The target is a chalcone isomerase domain-containing protein from Chlamydomonadales, possibly just one domain of it: MQQQGEPYRCLGAATRSKTIVFVSVKVYSVAAYVEADKAAKELGVRQRGGFFSDDADYTTAILDGAFNKVIALRLVRDVTGEQFAEAINKSLLPRMQLAGDTASLDTFNNYFNSKSLVTGSEVVLLWNHHAGELEVLVTPPVTAPQEYGQAKPEIRISSLALCRGLFELFLGEKPVVPEARTEWIKGAKTLLESENVKRGKL

The starting binder is a nanobody of 114 residues: QVQLVESGGGLVQAGGSLRLSCAASGSIANAYFVGWYRQAPGKQRELVAAIFDESKPYYADSVKGRFTLSRDNAKNTVYLQMNSLKPEDTAVYYCNVYSMVEYWGQGTQVTVSS

This is the structural model for those sequences.
């Protein structure tokens, strides 16, 4: 049966690991989702327009595309919300200073400062494209990313700079988890291939 | 933001002992890695001792049997007990902690005289 609302498509997932000397320590798993129908159509338009010369063009299409997108991080260790926010802050503060919008980053940090992120908790970051808002939800260990667009966020932050900065940490030229970015490019290609098949059937 | 502050360095004669402390301003109980590095003048920084998660401490061959790494999570402190010190142990010693973010201390000087 068709679910209410448009489903999100998982583009793939990977685990962030840190190699310290001779030991590899898992940090979190990360997945990216897009509004399936809207993203498939946008990728098709970009392909027909000749915008896919290399793999980086697919991540540009995800970042710039007129559809909602989600980064979901599942913790594999207990962390404090302060530690999580500090990791984000170290990466984003210079960018938010240049944008003149450190207030949005402060709001993001204050939300996480009250959180305890146990193993299996999921941090859901939804970039609402139309609204120009970041929607944030922290869930206890749950299994299904059903209807992210229908889930009630715990906070909303109106900031294109924060949305783009956060998503570029994962989709940009220096991705935090290169293996995830590679999987998401493959997922986007698969989504595009599915759209091309539909279009060819008329 | 977690800050690390080293203490306990100083001047000691060969064969002596020192105890380095690394006090953290926040919890380090969930750290993946706690350890000590050292850097002698004109040399690259090298790992001296570390604890990975719940593993037994690792020690560099040059310090094994003489140095003991421990931590007290209730006090958010990491210790390096250094016994039977040699002139070649002369260096700046740095505390390093990794959880979600990598933290470094400012370093503490250890000088071992002949």
């Amino acid at each position: 049966m068709q679910q209410q609302g448009e489903p999100y498509r998982c583009l793939g997932a990977a685990t962030r690991s840190k190699t310290i000397v001779f030991v590899s320590v898992k940090v979190y798993s990360v997945a990216a989702y897009v509004e399936a129908d809207k993203a498939a159509k946008e990728l098709g338009v970009r392909q027909r327009g000749g915008f896919f010369s290399d793999d980086a063009d697919y991540t540009t299409a995800i970042l710039d595309g007129a559809f909602n997108k989600v980064i979901a991080l599942r913790l594999v260790r207990d962390v404090t919300g302060e530690q999580f926010a500090e990791a984000i802050n170290k990466s984003l503060l210079p960018r938010m200073q240049l944008a003149g919008d450190t207030a949005s980053l402060d709001t993001f940090n204050n939300y996480f400062n009250s959180k305890s992120l146990v193993t299996g908790s999921e941090v859901v970051l939804l970039w609402n494209h139309h609204a120009g808002e970041l929607e944030v939800l922290v869930t206890p260990p749950v299994t299904a990313p059903q209807e992210y667009g229908q889930a009630k966020p715990e906070i909303r932050i109106s900031s294109l700079a924060l949305c783009r900065g956060l998503f570029e940490l994962f989709l940009g030229e220096k991705p935090v988890v290169p293996e995830a970015r590679t999987e998401w490019i493959k997922g986007a290609k698969t989504l595009l291939e599915s759209e091309n098949v539909k279009r060819g059937k008329l | 933001q977690v800050q690390l502050v080293e203490s306990g360095g100083g001047l000691v004669q060969a064969g002596g002992s020192l105890r380095l402390s690394c006090a953290a301003s926040g919890s380090i109980a969930n750290a993946y890695f706690v350890g000590w590095y050292r850097q002698a003048p004109g040399k690259q920084r090298e790992l001296v001792a570390a604890i990975f998660d719940e593993s037994k401490p690792y020690y560099a061959d040059s310090v094994k049997g003489r140095f003991t790494l421990s931590r007290d999570n209730a006090k958010n402190t990491v210790y390096l007990q250094m016994n039977s010190l040699k002139p070649e142990d002369t260096a700046v010693y740095y505390c390093n902690v990794y959880s979600m973010v990598e933290y470094w201390g400012q370093g503490t000087q250890v000088t071992v005289s002949s």

The site combines strands and a loop spanning target residues Arg16 to Tyr28, a strand from Leu75 to Thr80, and a helical stretch from Gln83 to Lys90. Both chains are numbered sequentially, without an antibody numbering scheme. All structures and effects described here come from computer predictions of the interface, and none has been measured.

The first trial is Y58K, in CDR2, where the binder's tyrosine rests against Phe22 in the target's loop. The result is a predicted loss, and the starting sequence remains the working design. The variant has no reliable placement, so a cost from losing the ring-to-ring contact is only a guess.

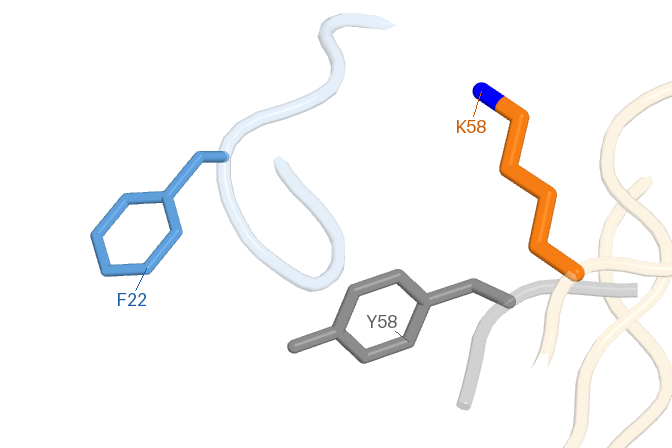
Y58K beside target Phe22, with the old side chain in gray, the new one in orange and target residues in blue. Here and below, any dashes link polar atoms that lie close in one sampled model; the discussion ignores those that don't recur across predictions.

Next comes F33S/S99I. Phe33 in CDR1 lies against target Ile20, while Ser99 in CDR3 only grazes target Gln83. This pair is expected to make a stronger binder and becomes the working design. Ser33 still reaches Ile20, Ile99 settles against Gln83, and the binder's Ala31 and Tyr32 gain hydrogen bonds to target Arg77 and Val27. Less bulk at 33 and more at 99 may seat the loops better, though their contributions cannot be separated.

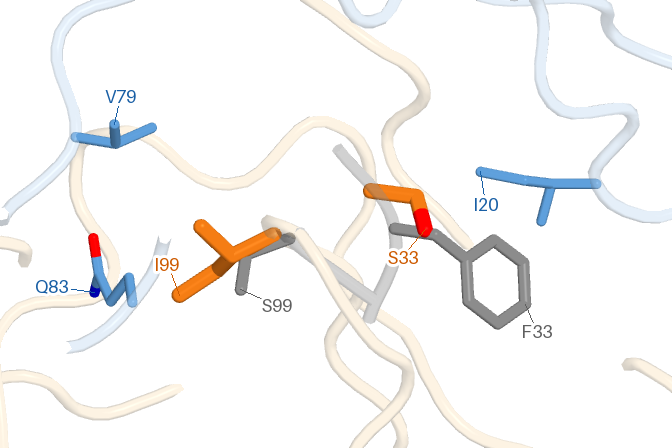
F33S/S99I with target Ile20, Val79 and Gln83.

A31D/Y32D/Y58L alters three contacts. The binder's Ala31 hydrogen-bonds through its backbone to target Arg77, Tyr58 touches target Phe22, and Tyr32 covers target Val25, Val27 and Arg77. A large predicted loss follows, with no dependable pose. One possible cause is Asp32, whose charge would be costly to bury against valines.

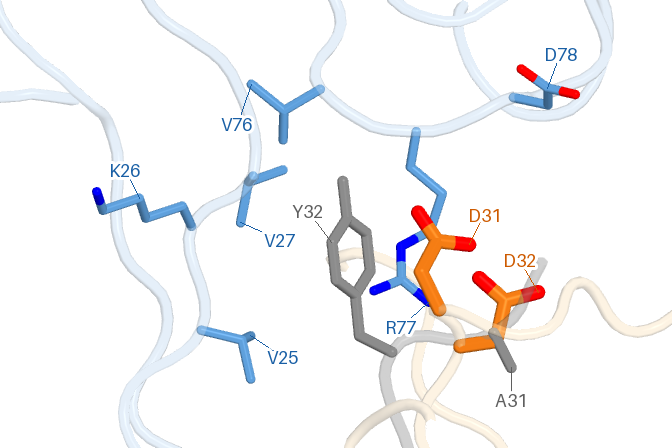
A31D and Y32D overlaid on the earlier design's pose, near target Val25, Val27 and Arg77.

Y32N/Y98H swaps that same Tyr32 along with CDR3's Tyr98, which lies across target Lys18 and Ile20. The variant is expected to be a much weaker binder. Its position on the target is uncertain, but both replacements are smaller and more polar, and may cover these largely nonpolar surfaces poorly.

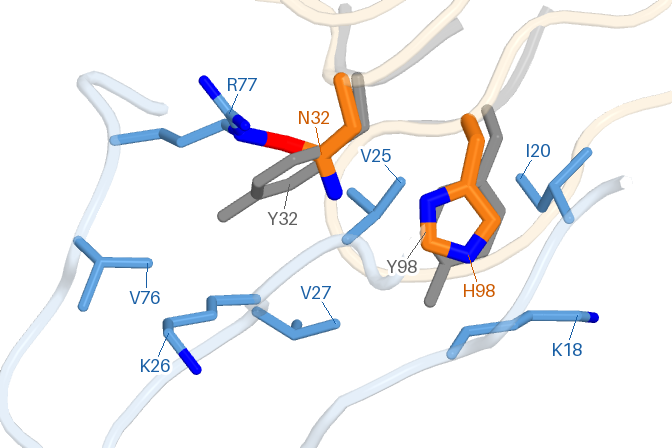
Y32N/Y98H with target Lys18, Ile20, Val25 and Arg77.

Y58K/Y98F revisits the binder's tyrosines on target Phe22 and on target Lys18 and Ile20. Predicted binding is about the same, and the pair is not kept. Lys58 lies along the target's Phe22 and Val23, and Phe98 meets its Lys18 and Val27. The hydroxyl at 98 seems dispensable, and the earlier cost of Lys58 apparently depends on the surrounding sequence.

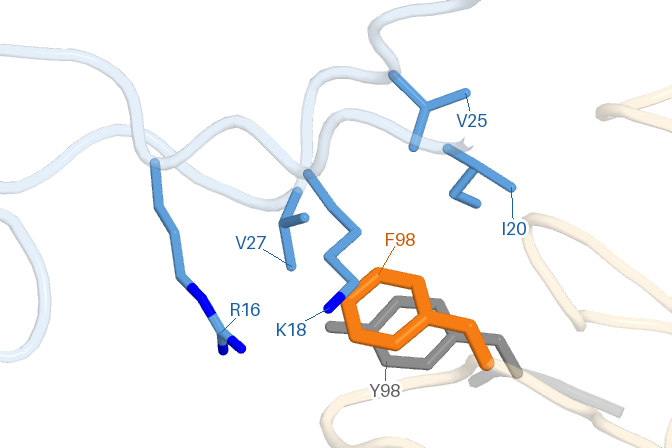
Y98F among target Arg16, Lys18, Ile20, Val25 and Val27.

In N30S/Y32D/M100I, the binder's Asn30 starts out hydrogen-bonded to target Arg77, Asp78 and Gln83, and Tyr32 sits on the target's valines. Met100 in CDR3 nestles among target Val27, Tyr28, Val79, Gln83 and Phe84. The predicted loss is large, and no convincing complex forms. Asp32 is again a suspect, but serine's shorter reach or isoleucine's branched shape could also contribute.

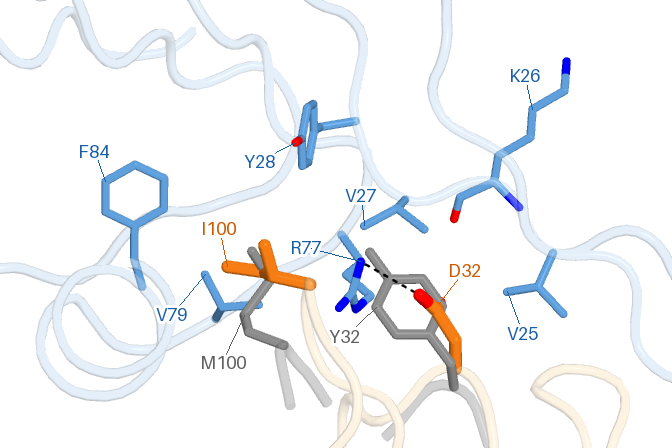
Y32D and M100I with target Val25, Val27, Tyr28, Val79 and Phe84.

E102N/Y103M moves to the end of CDR3, where Glu102 brushes target Lys90 and Tyr103 both leans on and hydrogen-bonds to target Glu86. A weaker binder is expected. Asn102 makes only glancing contacts and Met103 has no lasting ones, so the missing tyrosine interaction is a plausible cause.

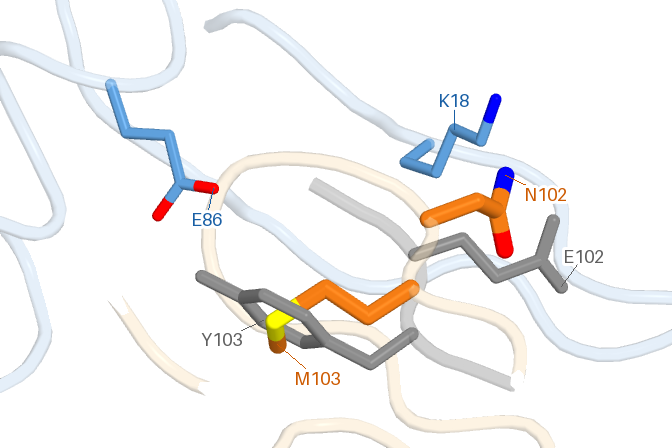
E102N/Y103M near target Lys18 and Glu86.

V101H replaces a binder valine that touches Glu86, Ala87 and Lys90 on the target's helix. The prediction hardly moves, and valine stays. His101 keeps only the Ala87 contact, while the binder's Met100 now reaches target Leu75, perhaps offsetting the difference.

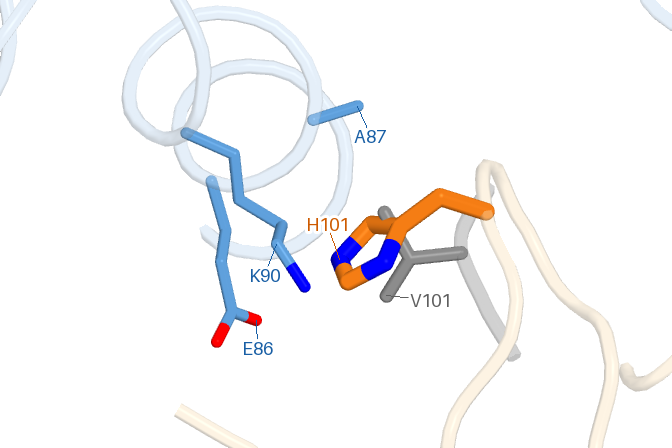
V101H beside target Glu86, Ala87 and Lys90.

N30D/Y32N/Y103D takes in the binder's Asn30, bonded to target Asp78 and Gln83, Tyr32 on the target's valines, and Tyr103 on target Glu86. This brings a large predicted loss and no trustworthy pose. The new aspartates would each lie near an acidic target residue, so repulsion may add to the loss of nonpolar cover at 32.

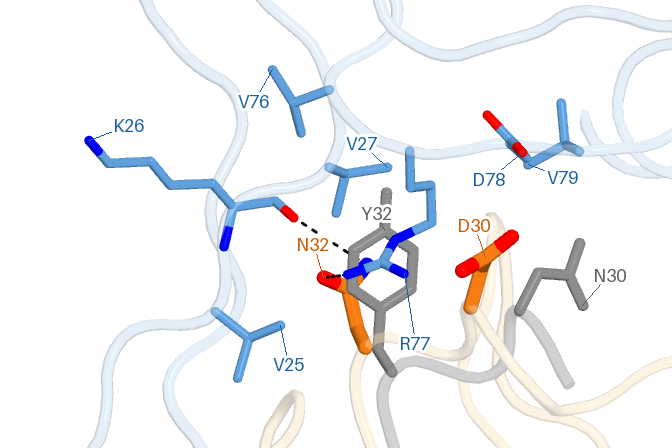
N30D and Y32N with target Val25, Val27, Arg77 and Asp78.

N30F changes only the binder's asparagine, with its hydrogen bonds to target Arg77, Asp78 and Gln83. It is expected to be a weaker binder. Phe30 rests against Asp78 but makes none of those bonds, and a new one from the binder's Ser27 backbone to Gln83 seems insufficient to compensate. This spot appears to reward hydrogen bonding over bulk.

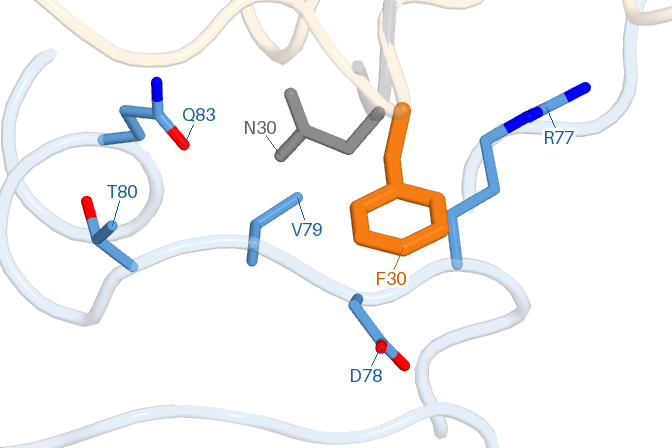
N30F beside target Arg77, Asp78 and Gln83.

E102T tests the binder glutamate that just skims target Lys90. There is essentially no predicted difference, and the change is dropped. Thr102 only grazes target Lys18, suggesting that this side chain matters little here. That points toward Y103M as the costly half of E102N/Y103M.

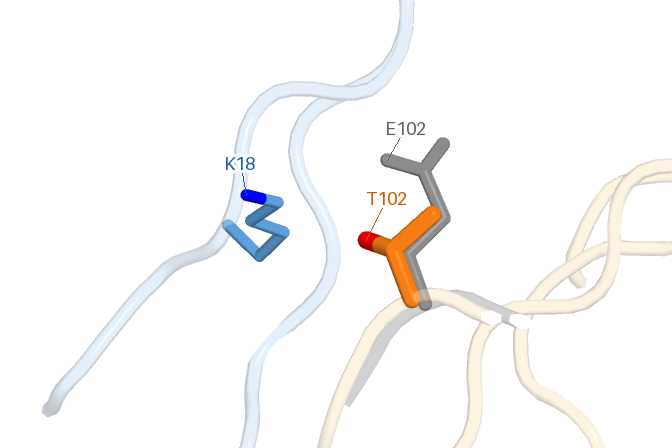
E102T near target Lys18.

V101T returns to the binder valine against target Glu86, Ala87 and Lys90. The outcome is a predicted gain, and Thr101 joins the working design. It keeps the Ala87 and Lys90 contacts and hydrogen-bonds to Lys90, as does the backbone of the binder's Glu102. Threonine has nearly valine's shape, so it probably adds a polar partner for the lysine without spoiling the fit.

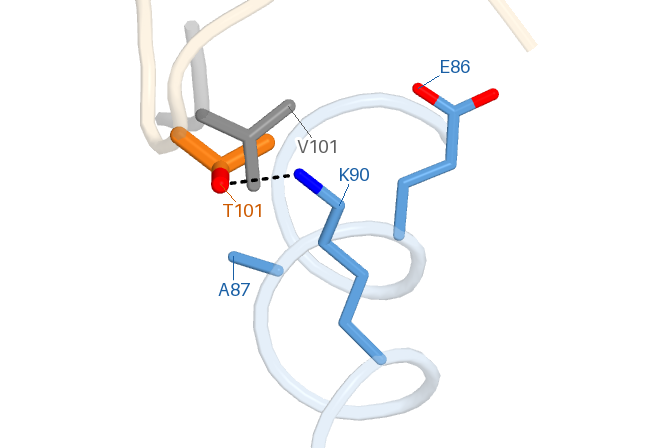
V101T with target Glu86, Ala87 and Lys90.

S27T/Y58K/Y98L involves the binder's Ser27, whose backbone bonds to target Gln83, Tyr58 on target Phe22, and Tyr98 on target Lys18 and Ile20. Together they give a predicted loss. Thr27 preserves the backbone bond, but Lys58 has no stable contact, and Leu98 meets the target's Lys18 and Val25. Both Leu98 and the binder's Ser33 miss Ile20, so thinner coverage of that ridge may be responsible.

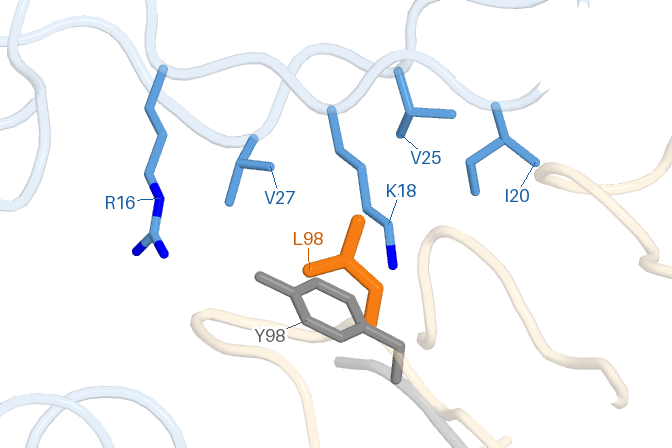
Y98L among target Lys18, Ile20, Val25 and Val27.

S27D/Y98T/E102L changes the binder's Ser27 and Tyr98 again, along with Glu102, whose backbone bonds to target Lys90. A far weaker binder is expected, and its placement is unreliable. Backbone bonds can survive a side-chain swap, so the short Thr98, unlikely to span target Lys18 and Ile20, is a reasonable but unproven suspect.

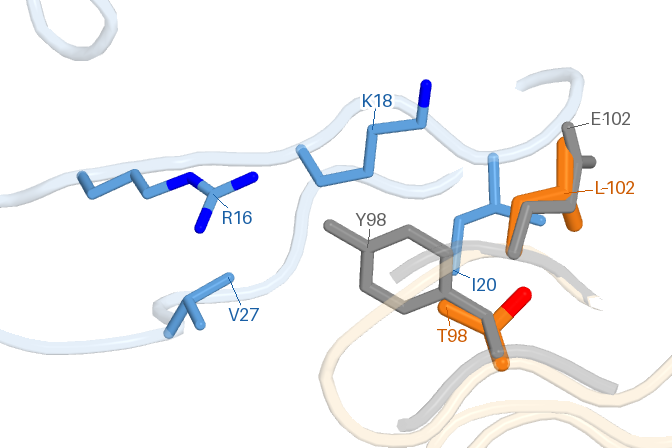
Y98T and E102L overlaid on the earlier design's pose, near target Arg16, Lys18, Ile20 and Val27.

Y58Q/Y98G/M100F replaces the binder's tyrosines on target Phe22 and on Lys18 and Ile20, plus the methionine in the pocket by target Val79 and Phe84. The trial ends in a predicted loss. The binder shifts, with Gln58 on target Val23, Gly98 out of steady contact, and Phe100 against target Tyr28, Leu75, Phe84 and Ala87. The pocket can apparently hold a ring, but that may not repay the two lost tyrosines.

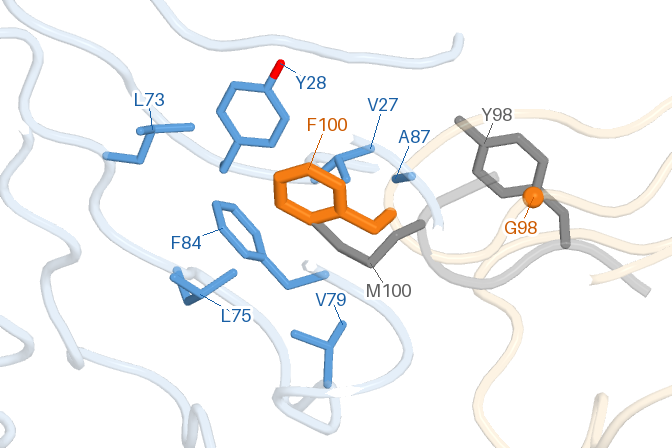
Y98G and M100F with target Tyr28, Leu75, Phe84 and Ala87.

Y32P/S33L/T101D spans CDR1 and CDR3. The binder's Tyr32 now contacts target Val25, Lys26 and Arg77, Ser33 touches target Ile20, and Thr101 meets target Ala87 and Lys90. Predicted binding holds roughly level, and the working design stands. Pro32 retains Val25 and Arg77, Leu33 spreads over target Lys18, Ile20 and Val25, and Asp101 forms salt bridges with target Arg16 and Lys90. These may balance several lost backbone hydrogen bonds, and position 32 can evidently manage without an aromatic ring.

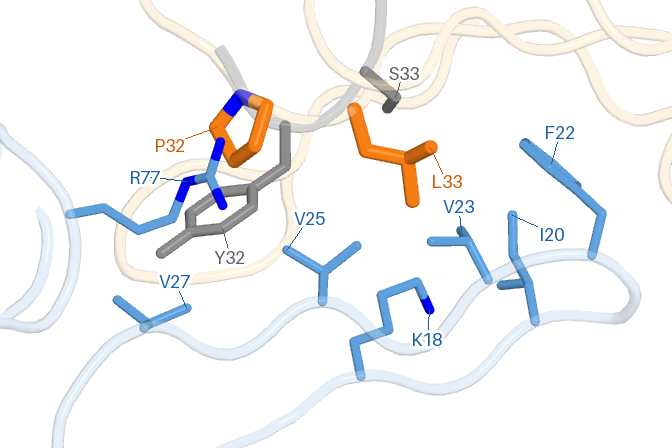
Y32P and S33L with target Lys18, Ile20, Val25 and Arg77.

Y32I/F52I/S55G pairs the tyrosine on target Val25, Lys26 and Arg77 with two CDR2 positions. Phe52 covers target Ile20 through Val23, and Ser55 has no regular target contact. The variant is expected to be a stronger binder, and all three changes enter the working design. Ile32 lies on Val25 and Arg77, Ile52 keeps Ile20 and Val23, and the binder's Tyr58 reaches target Val21, while Gly55 stays clear. Compact nonpolar side chains may suit this surface, but some backbone hydrogen bonds vanish, and the contacts alone do not explain the gain.

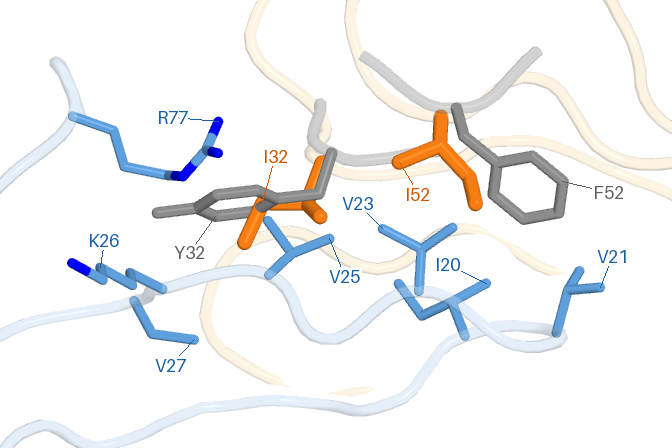
Y32I and F52I with target Ile20, Val23, Val25 and Arg77.

I32E alters just the binder isoleucine on target Val25 and Arg77. The result is a predicted loss, so isoleucine stays. Glu32 keeps both contacts and even forms a salt bridge with Arg77. The likely problem is the cost of pulling a charge out of water next to Val25, which also fits the poor showing of variants with Asp32 or Asn32.

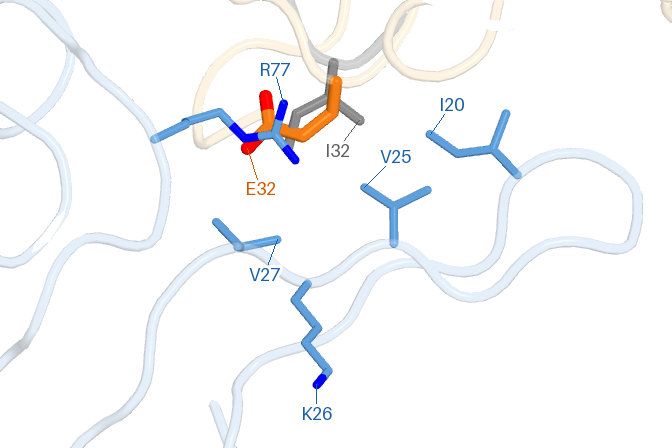
I32E beside target Val25 and Arg77.

The best design overall carries Y32I/F33S/F52I/S55G/S99I/V101T: QVQLVESGGGLVQAGGSLRLSCAASGSIANAISVGWYRQAPGKQRELVAAIIDEGKPYYADSVKGRFTLSRDNAKNTVYLQMNSLKPEDTAVYYCNVYIMTEYWGQGTQVTVSS

It is expected to be a much stronger binder than the starting nanobody, although confidence in its modelled interface is only moderate.

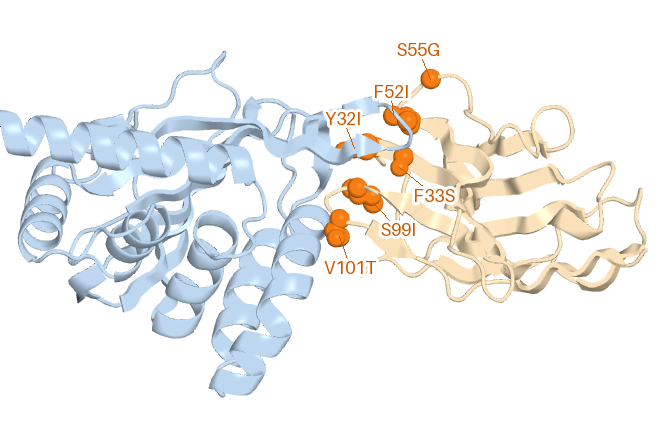
The whole final complex, with the target in pale blue, the binder in pale orange and the side chains that differ from the start as orange spheres.

Against this target, the predictions favor nonpolar coverage of the strands and loop, with polar contacts around the edge. Binder position 32 does best with a nonpolar side chain, such as isoleucine, on target Val25 and Arg77. Position 98 appears to want tyrosine or phenylalanine over target Lys18, and Met100 fills the pocket around target Tyr28, Leu75, Val79 and Phe84. The binder's Ser33, Ile52 and Tyr58 cover target Ile20, Val21 and Val23, while Ile99 rests on target Gln83, though the changes at 33, 52 and 99 are supported only in combination.

At the edge, the predictions favor Asn30 for hydrogen bonds to target Asp78 and Gln83, threonine at 101 beside target Ala87 and Lys90, and Tyr103 bonded to target Glu86. The binder's Asp53, never varied, keeps its salt bridge with target Arg77. They disfavor acidic or small polar residues at 32, even when a salt bridge forms, and phenylalanine at 30. Variants lacking tyrosine or phenylalanine at 98, or tyrosine at 103, also fare poorly, although all of them carry other changes.